# Mutating a minibinder against dynein light chain Tctex-type 1

The target is dynein light chain Tctex-type 1.

Target sequence: MEEYHSGDEVAFSPDEASNAVKECIEGVIGGVDYNQNNVNQWTARIVEHSLTQLVKQGKPFKYIVNCAVMQKSGAGLHTANSCYWDTTTDGSCTVRWENRTMYCVVGVFAVAIAL

Starting binder: MKEIKIKDKDGNVIATISLDKDGELKIRVELKDKKRKRKAIIETIIKSDGPIAVYVEVAYNYVPFKQ

Predicted starting complex, target first:
Amino acid sequence: MEEYHSGDEVAFSPDEASNAVKECIEGVIGGVDYNQNNVNQWTARIVEHSLTQLVKQGKPFKYIVNCAVMQKSGAGLHTANSCYWDTTTDGSCTVRWENRTMYCVVGVFAVAIAL
Amino acid sequence: MKEIKIKDKDGNVIATISLDKDGELKIRVELKDKKRKRKAIIETIIKSDGPIAVYVEVAYNYVPFKQ
């Protein structure tokens, strides 16, 4: 028997997830310019902090979070997602962020799946 | 031609990160749910004209994770 909690309280909320992720991005890189020596650490911290906030929401999901950070130099950063899953229970959001010197894109995927 | 595999605690590959010659990064996650006899496949393609930093992680928060 499934322990599915019907209603908006336990469903994936793209708006809630996007807000949490945006705050995490701002907290890690909002006040800094691109730095090649730090970017790998920043990218990992954004993912780890975002997962922590998503998990705190107490919803019954397995989360996949990816983050890409790139220096602005006239180049673009493009992402596309393809999902084969249950559209009635699973959800995602993509957060695109930038400042003067870099682009950041975070993808969040919430899957109602038992491992 | 670079590929990174992400494994669960039992050693099963659950995600692959690969980079092709054209600079296209592909993140593919495949998760299976034996209880519901279904799977989820999530594929993200990232394309950039320059160097990028990428990080991927999978975590769980189910009621069953409490002790």

All structures, and all judgments of stronger, weaker or unchanged binding, are computed rather than measured.

## 1. R38T and A59F

In the starting binder, the first template, Arg38 forms a salt bridge with target Asp90, and Ala59 touches target Leu51. Engineered into this template, R38T and A59F are predicted to preserve binding. Thr38 meets target Trp85, and Phe59 adds target Val55. Binder Arg36 takes over the salt bridge, which may cushion the loss. The template stays.

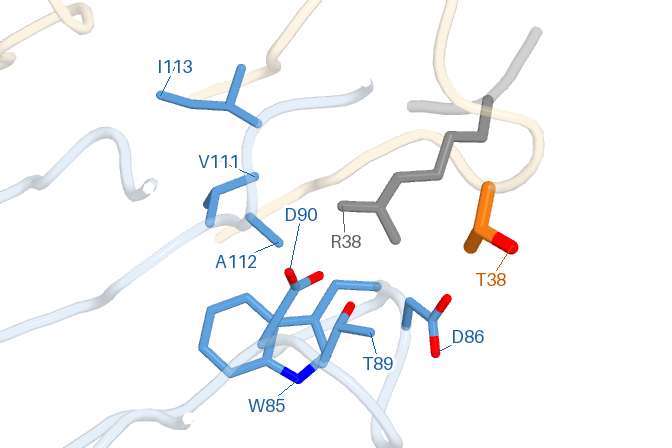
R38T near target Trp85 and Asp90, with the old side chain gray, the new one orange and target residues blue. Dashes in these pictures mark polar contacts in a single prediction; the text follows the consensus of the predictions, so the two can differ.

## 2. T44W and Y62E

Binder Thr44 hydrogen-bonds to target Asn81, while Tyr62 has no steady partner. Per the model, the mutations probably impair recognition. Trp44 reaches target Asn66, Val105 and Phe109, but the hydrogen bond disappears and binder Ile27 leaves target Asn66. The large ring may crowd a site suited to a small polar residue.

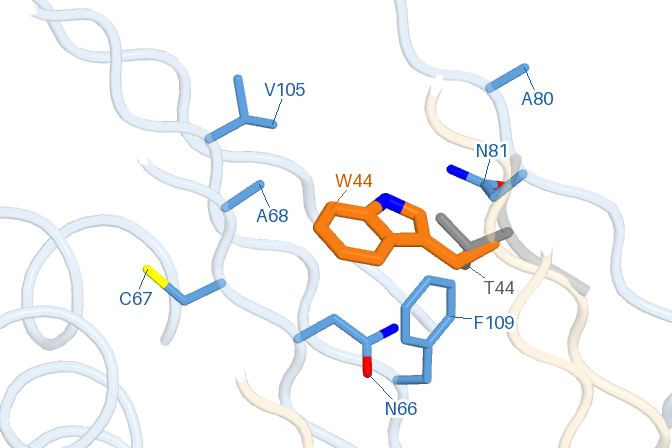
T44W among target Asn66, Asn81 and Phe109.

## 3. K32G and Y60S

Binder Lys32 grazes the target's C-terminus, and loop residue Tyr60 rests against target Lys62 and Leu115. The modeled complex suggests that these mutations leave binding about the same. Both smaller residues merely brush the target, so the original side chains seem dispensable. Neither mutation is kept.

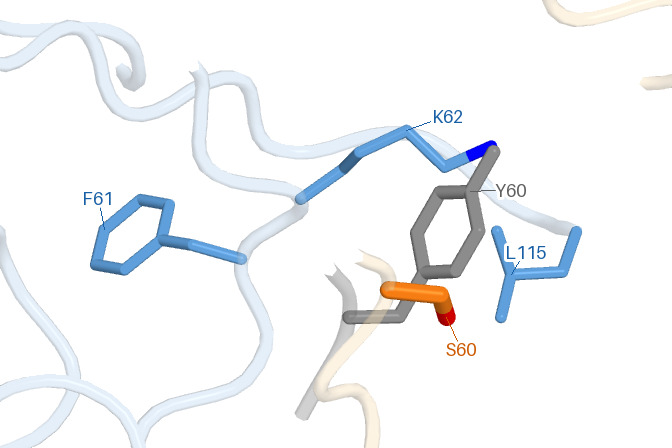
Y60S near target Phe61, Lys62 and Leu115.

## 4. A40F, V54H and Y62W

Binder strand residues Ala40 and Val54 touch target Val111 and Ala68, respectively; Tyr62 makes no lasting contact. The prediction for this variant is a severe regression from the template. No reliable bound structure emerges. Rings may not fit at positions 40 or 54, but the effects cannot be separated.

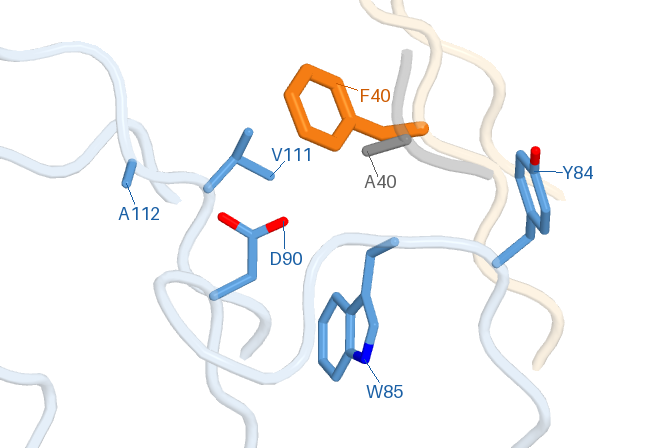
A40F near target Trp85 and Val111.

## 5. T44Q and E57N

Binder Thr44 bonds to target Asn81, and Glu57 lies against target Leu51, near the like charge of target Glu48. Introduced into the template, the mutations loosen predicted binding. Asn57 now hydrogen-bonds to target Glu48, and Gln44 to target Asn66 and Asn81. These favorable-looking contacts do not explain the loss, although position 44 has again grown larger.

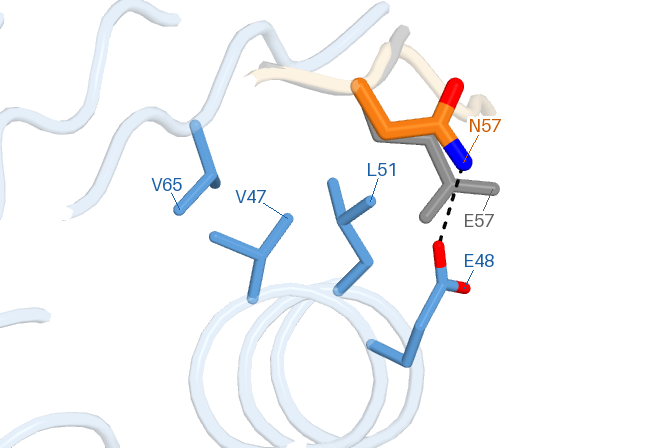
E57N beside target Glu48 and Leu51.

## 6. I46K, K47L and Y62D

Binder Ile46 touches target Thr79, Lys47 pairs its backbone with target His78, and Tyr62 lacks a steady contact. Per the model, this combination probably impairs recognition severely. The binder cannot be placed reliably. Putting a charge at the hydrophobic position 46 is one possible cause.

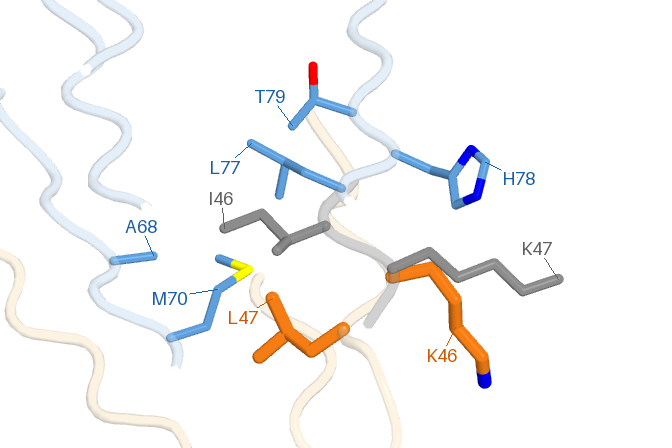
I46K and K47L near target His78 and Thr79.

## 7. A53L and V56A

Binder Ala53 faces Val39 and Asn40 on a target helix, and Val56 touches target Asn66. The modeled complex suggests that the mutations loosen binding. Leu53 adds target Thr43 and Ala56 keeps its partner, so the contacts offer no clear reason. Alanine's lower strand propensity could contribute.

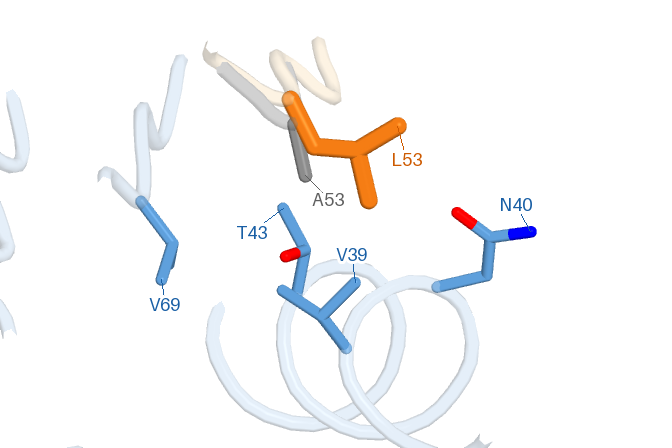
A53L beside target Val39, Asn40 and Thr43.

## 8. I46V and V54A

On neighboring binder strands, Ile46 touches target Thr79 and Val54 touches target Ala68. Shortening both gives a predicted regression from the template. Val46 leaves Thr79, and both new residues lie against Ala68. The smaller side chains probably fill this patch less completely.

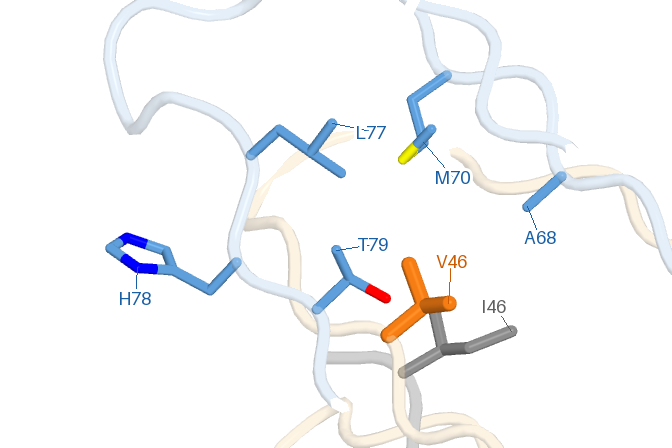
I46V near target Ala68 and Thr79.

## 9. Y55T, E57Y and P64Q

Binder Tyr55 covers target helix residues Thr43, Ala44 and Val47, Glu57 sits near target Glu48, and Pro64 has no steady partner. Engineered into the template, the mutations are predicted to tighten binding. Thr55 adds hydrogen bonds to the helix, Tyr57 meets target Leu51 and Tyr63, and Gln64 bonds to the backbone of target Asn40. Exchanging charge repulsion for aromatic packing plausibly helps, though no mutation is tested alone. This variant becomes the template.

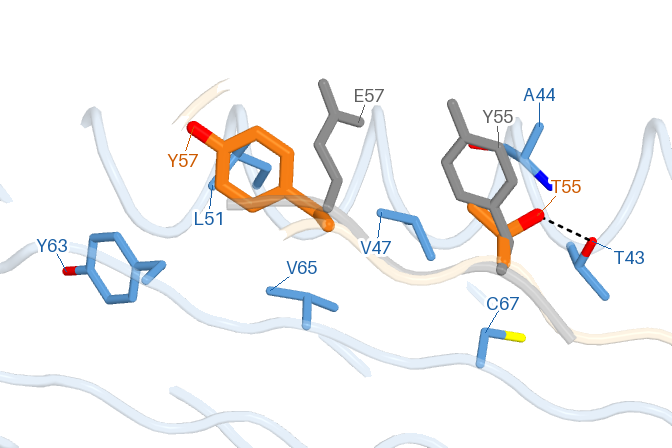
Y55T and E57Y against target Thr43, Val47, Leu51 and Tyr63.

## 10. I46L and K66N

Binder Ile46 now touches target Ala68 and Thr79, while Lys66 contacts target Gln36 and Asn40. Per the model, the mutations probably leave recognition intact. Leu46 keeps both partners and adds target Leu77, and binder Asn66 hydrogen-bonds to target Asn40. These look like even exchanges, and the template stays.

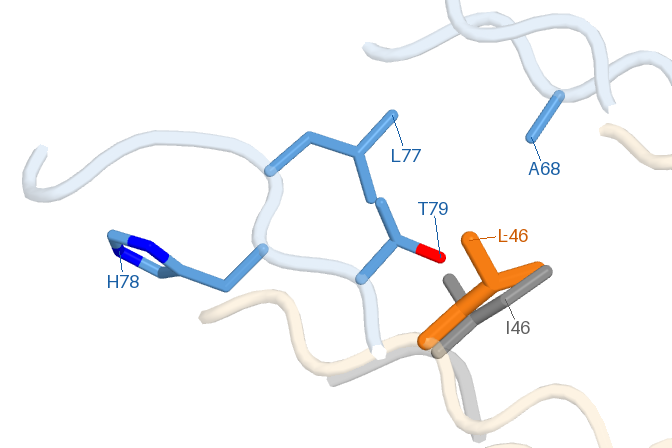
I46L among target Ala68, Leu77 and Thr79.

## 11. R38K and A53P

Binder Arg38 pairs with target Asp90, and Ala53 joins its backbone to target Val69. The modeled complex suggests that these mutations greatly loosen binding. Lys38 retains the salt bridge, but Pro53 loses the backbone bond and the binder shifts. Proline has no amide hydrogen to donate, making broken strand pairing the likelier cause.

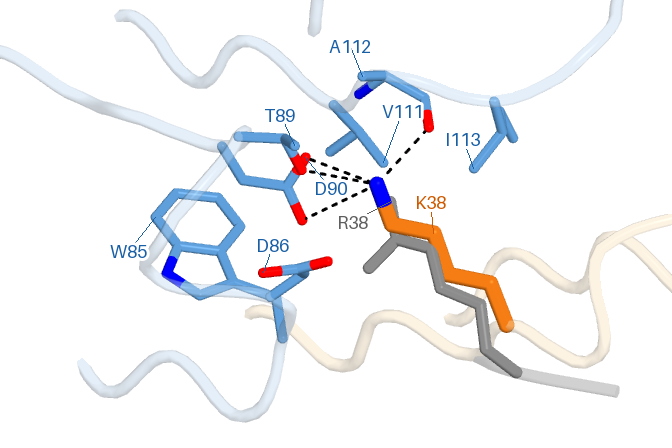
R38K near target Thr89, Asp90 and Ala112.

## 12. R38W and I45T

Binder Arg38 engages target Asp90 and Ala112, and Ile45 pairs its backbone with target Ala80. The computed result is a step back from the template. Trp38 finds no steady partner, while Thr45 keeps the pairing. Binder Arg36 takes up Asp90 as in variant 1, so tryptophan's bulk or the change at 45 may matter more than the missing arginine.

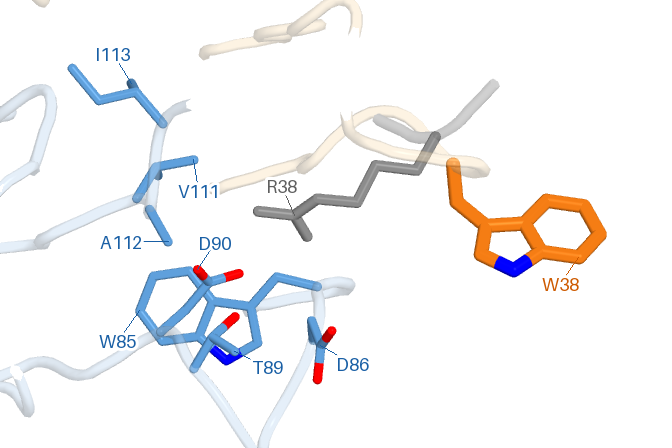
R38W near target Trp85, Asp90 and Ala112.

## 13. Q64F and K66Q

Binder Gln64 and Lys66 hydrogen-bond to the target backbone at Asn40 and Gln36, respectively. Built into the template, the mutations are expected to preserve binding. Neither new residue holds a steady contact, suggesting that those bonds contribute little. The template is unchanged.

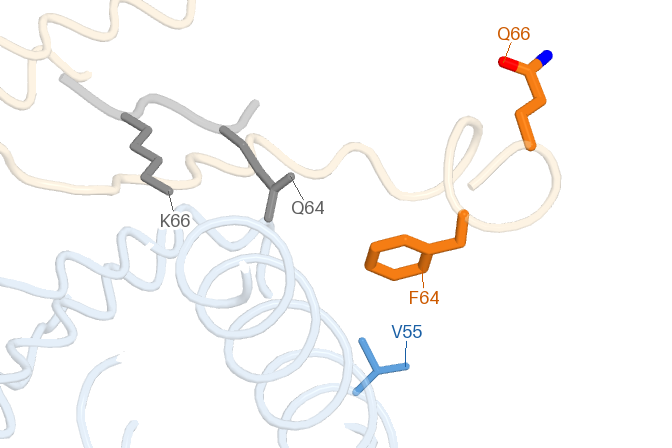
Q64F and K66Q with target Val55, the old binder superimposed on the new pose.

## 14. D33R and P51I

In the binder's loops, Asp33 touches target Ile113 and Ala114, and Pro51 grazes target Met70. Per the model, the mutations probably cause a large loss of recognition. There is no dependable complex to inspect. Aspartate and proline often stabilize turns, so either replacement might disturb strand alignment.

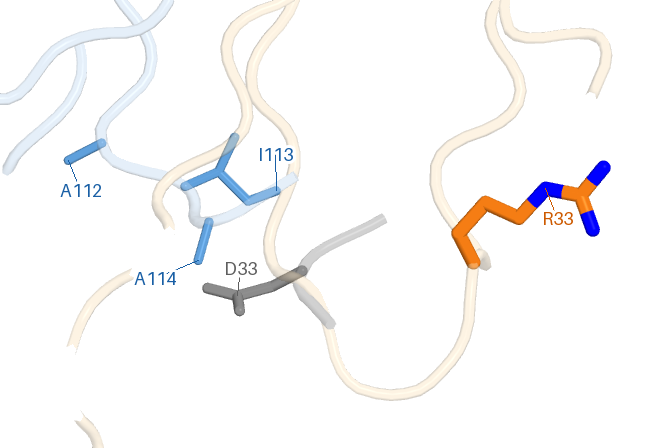
D33R near target Ile113 and Ala114, the variant superimposed on the template's pose.

## 15. I42S and V54M

Binder Ile42 nestles among target Cys83, Trp85 and Phe109, and Val54 touches target Ala68. The prediction is a major regression from the template. The binder shifts, Met54 loses steady contact, and Ser42 bonds to target Asn81 while keeping only Phe109 of the old partners. Serine probably leaves this hydrophobic patch underfilled, and methionine may be too long.

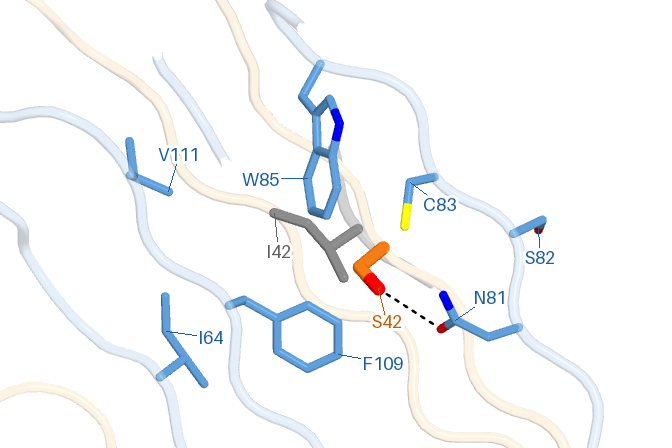
I42S among target Asn81, Cys83, Trp85 and Phe109.

## 16. A59P and K66N

Binder Ala59 only brushes target Tyr63 and Leu115, while Lys66 contacts target Gln36 and Asn40. Engineered into the template, the pair tightens predicted binding. Pro59 settles against Tyr63 and Leu115, and binder Asn66 just reaches Asn40. Since K66N also appears in the neutral variant 10, proline is the likelier contributor. Unlike position 53, position 59 has no backbone bond to the target to lose in this template. Both mutations are carried forward.

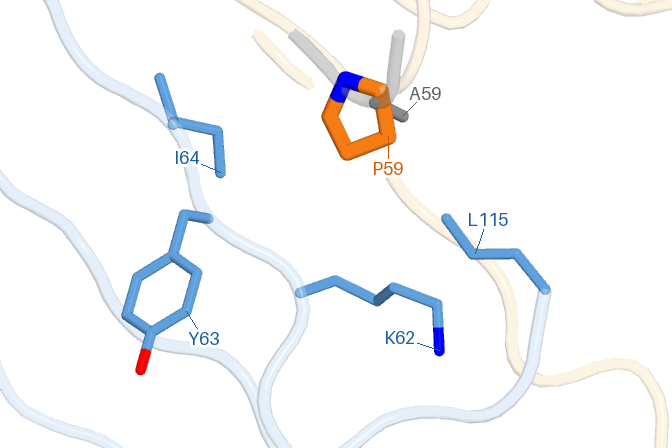
A59P against target Tyr63 and Leu115.

## 17. K5E and T55Q

Binder Lys5 has no steady target contact, whereas Thr55 hydrogen-bonds to target Thr43 and Ala44. The modeled complex suggests that the mutations tighten binding. Gln55 gives up those bonds but stays against the helix, binder Tyr62 gains target Leu51, and binder Gln64 bonds to the side chain of target Asn40. The neighboring strand may sit better, although a charge effect from Glu5 remains possible. This variant becomes the template.

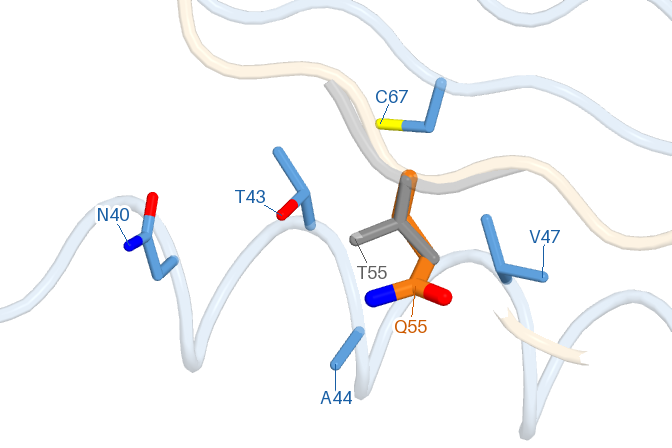
T55Q against target Thr43, Ala44 and Val47.

## 18. I46L and Q55T

Binder Ile46 touches target Thr79, and Gln55 lies along the target helix. The computed outcome is a regression from the template. Thr55 regains its hydrogen bonds, but the recent gains of binder Tyr62 and Gln64 vanish. With I46L tolerated in variant 10, this points toward glutamine at 55, although Leu46 here also trades target Thr79 for Ala68.

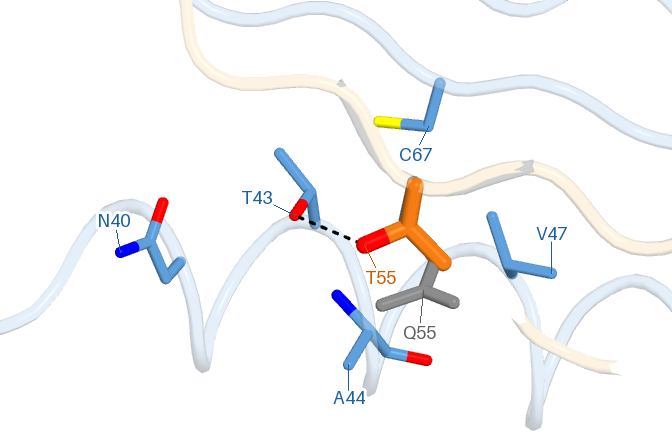
Q55T near target Asn40, Thr43 and Ala44.

## 19. I46L, Q55T and Y60G

The same two mutations are joined by one at binder Tyr60, which now only grazes target Lys62. Per the model, the set probably impairs recognition. Positions 46 and 55 behave as before, Gly60 has no steady partner, and binder Val58 and Pro59 lose target Ile64 and Tyr63. Glycine may loosen the adjoining strand, but the other mutations already give a predicted loss without it.

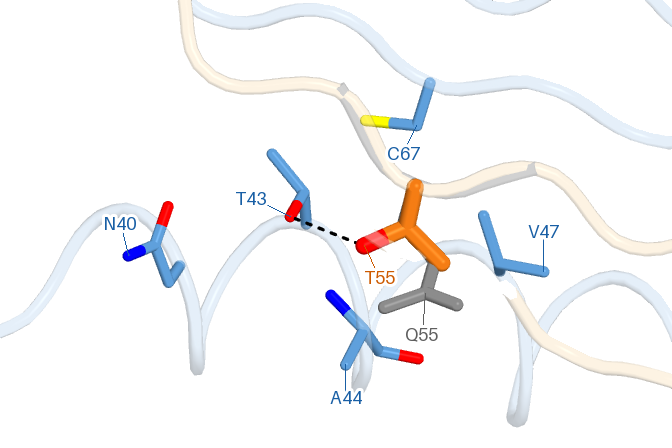
Q55T beside target Thr43, Ala44 and Val47.

## What the target wants

Variant 17 is the best design, with predicted binding far better than the start. It carries K5E, Y55Q, E57Y, A59P, P64Q and K66N.

Final binder: MKEIEIKDKDGNVIATISLDKDGELKIRVELKDKKRKRKAIIETIIKSDGPIAVQVYVPYNYVQFNQ

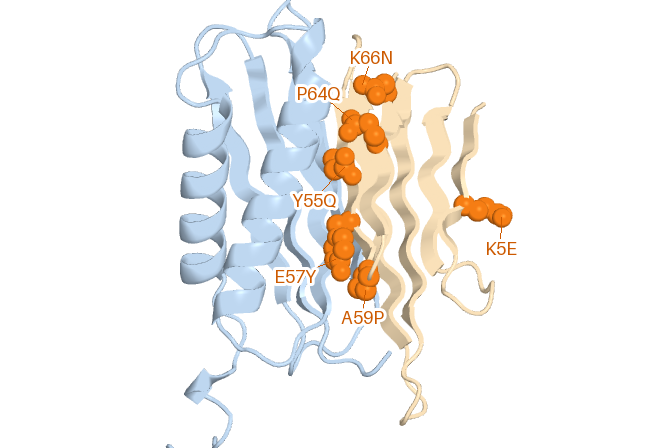
The final complex, with the target pale blue, the binder pale orange and side chains that differ from the start as orange spheres.

The predictions favor a binder that pairs backbones with two target strands: binder residues 41 to 47 along target Tyr84 to His78, and 53 to 57 along target Val69 to Val65. On this frame they favor hydrophobic Ile42, isoleucine or perhaps leucine at 46, valine at 54, and small residues at 40, 44 and 53. Near the target helix, the preferred binder combination is Gln55, an uncharged aromatic at 57 and Pro59. An arginine at 38 or 36 can meet target Asp90, while positions 32, 64 and 66 appear tolerant.

The predictions disfavor proline where the backbone must donate a hydrogen bond, polar residues at 42 or 46, bulk at 40, 44 or 54, and replacing Asp33 and Pro51 together. Because the mutations come in groups, these preferences remain inferences. Extra side-chain hydrogen bonds alone are a poor guide to predicted binding; intact strand pairing and close hydrophobic fit appear to matter more.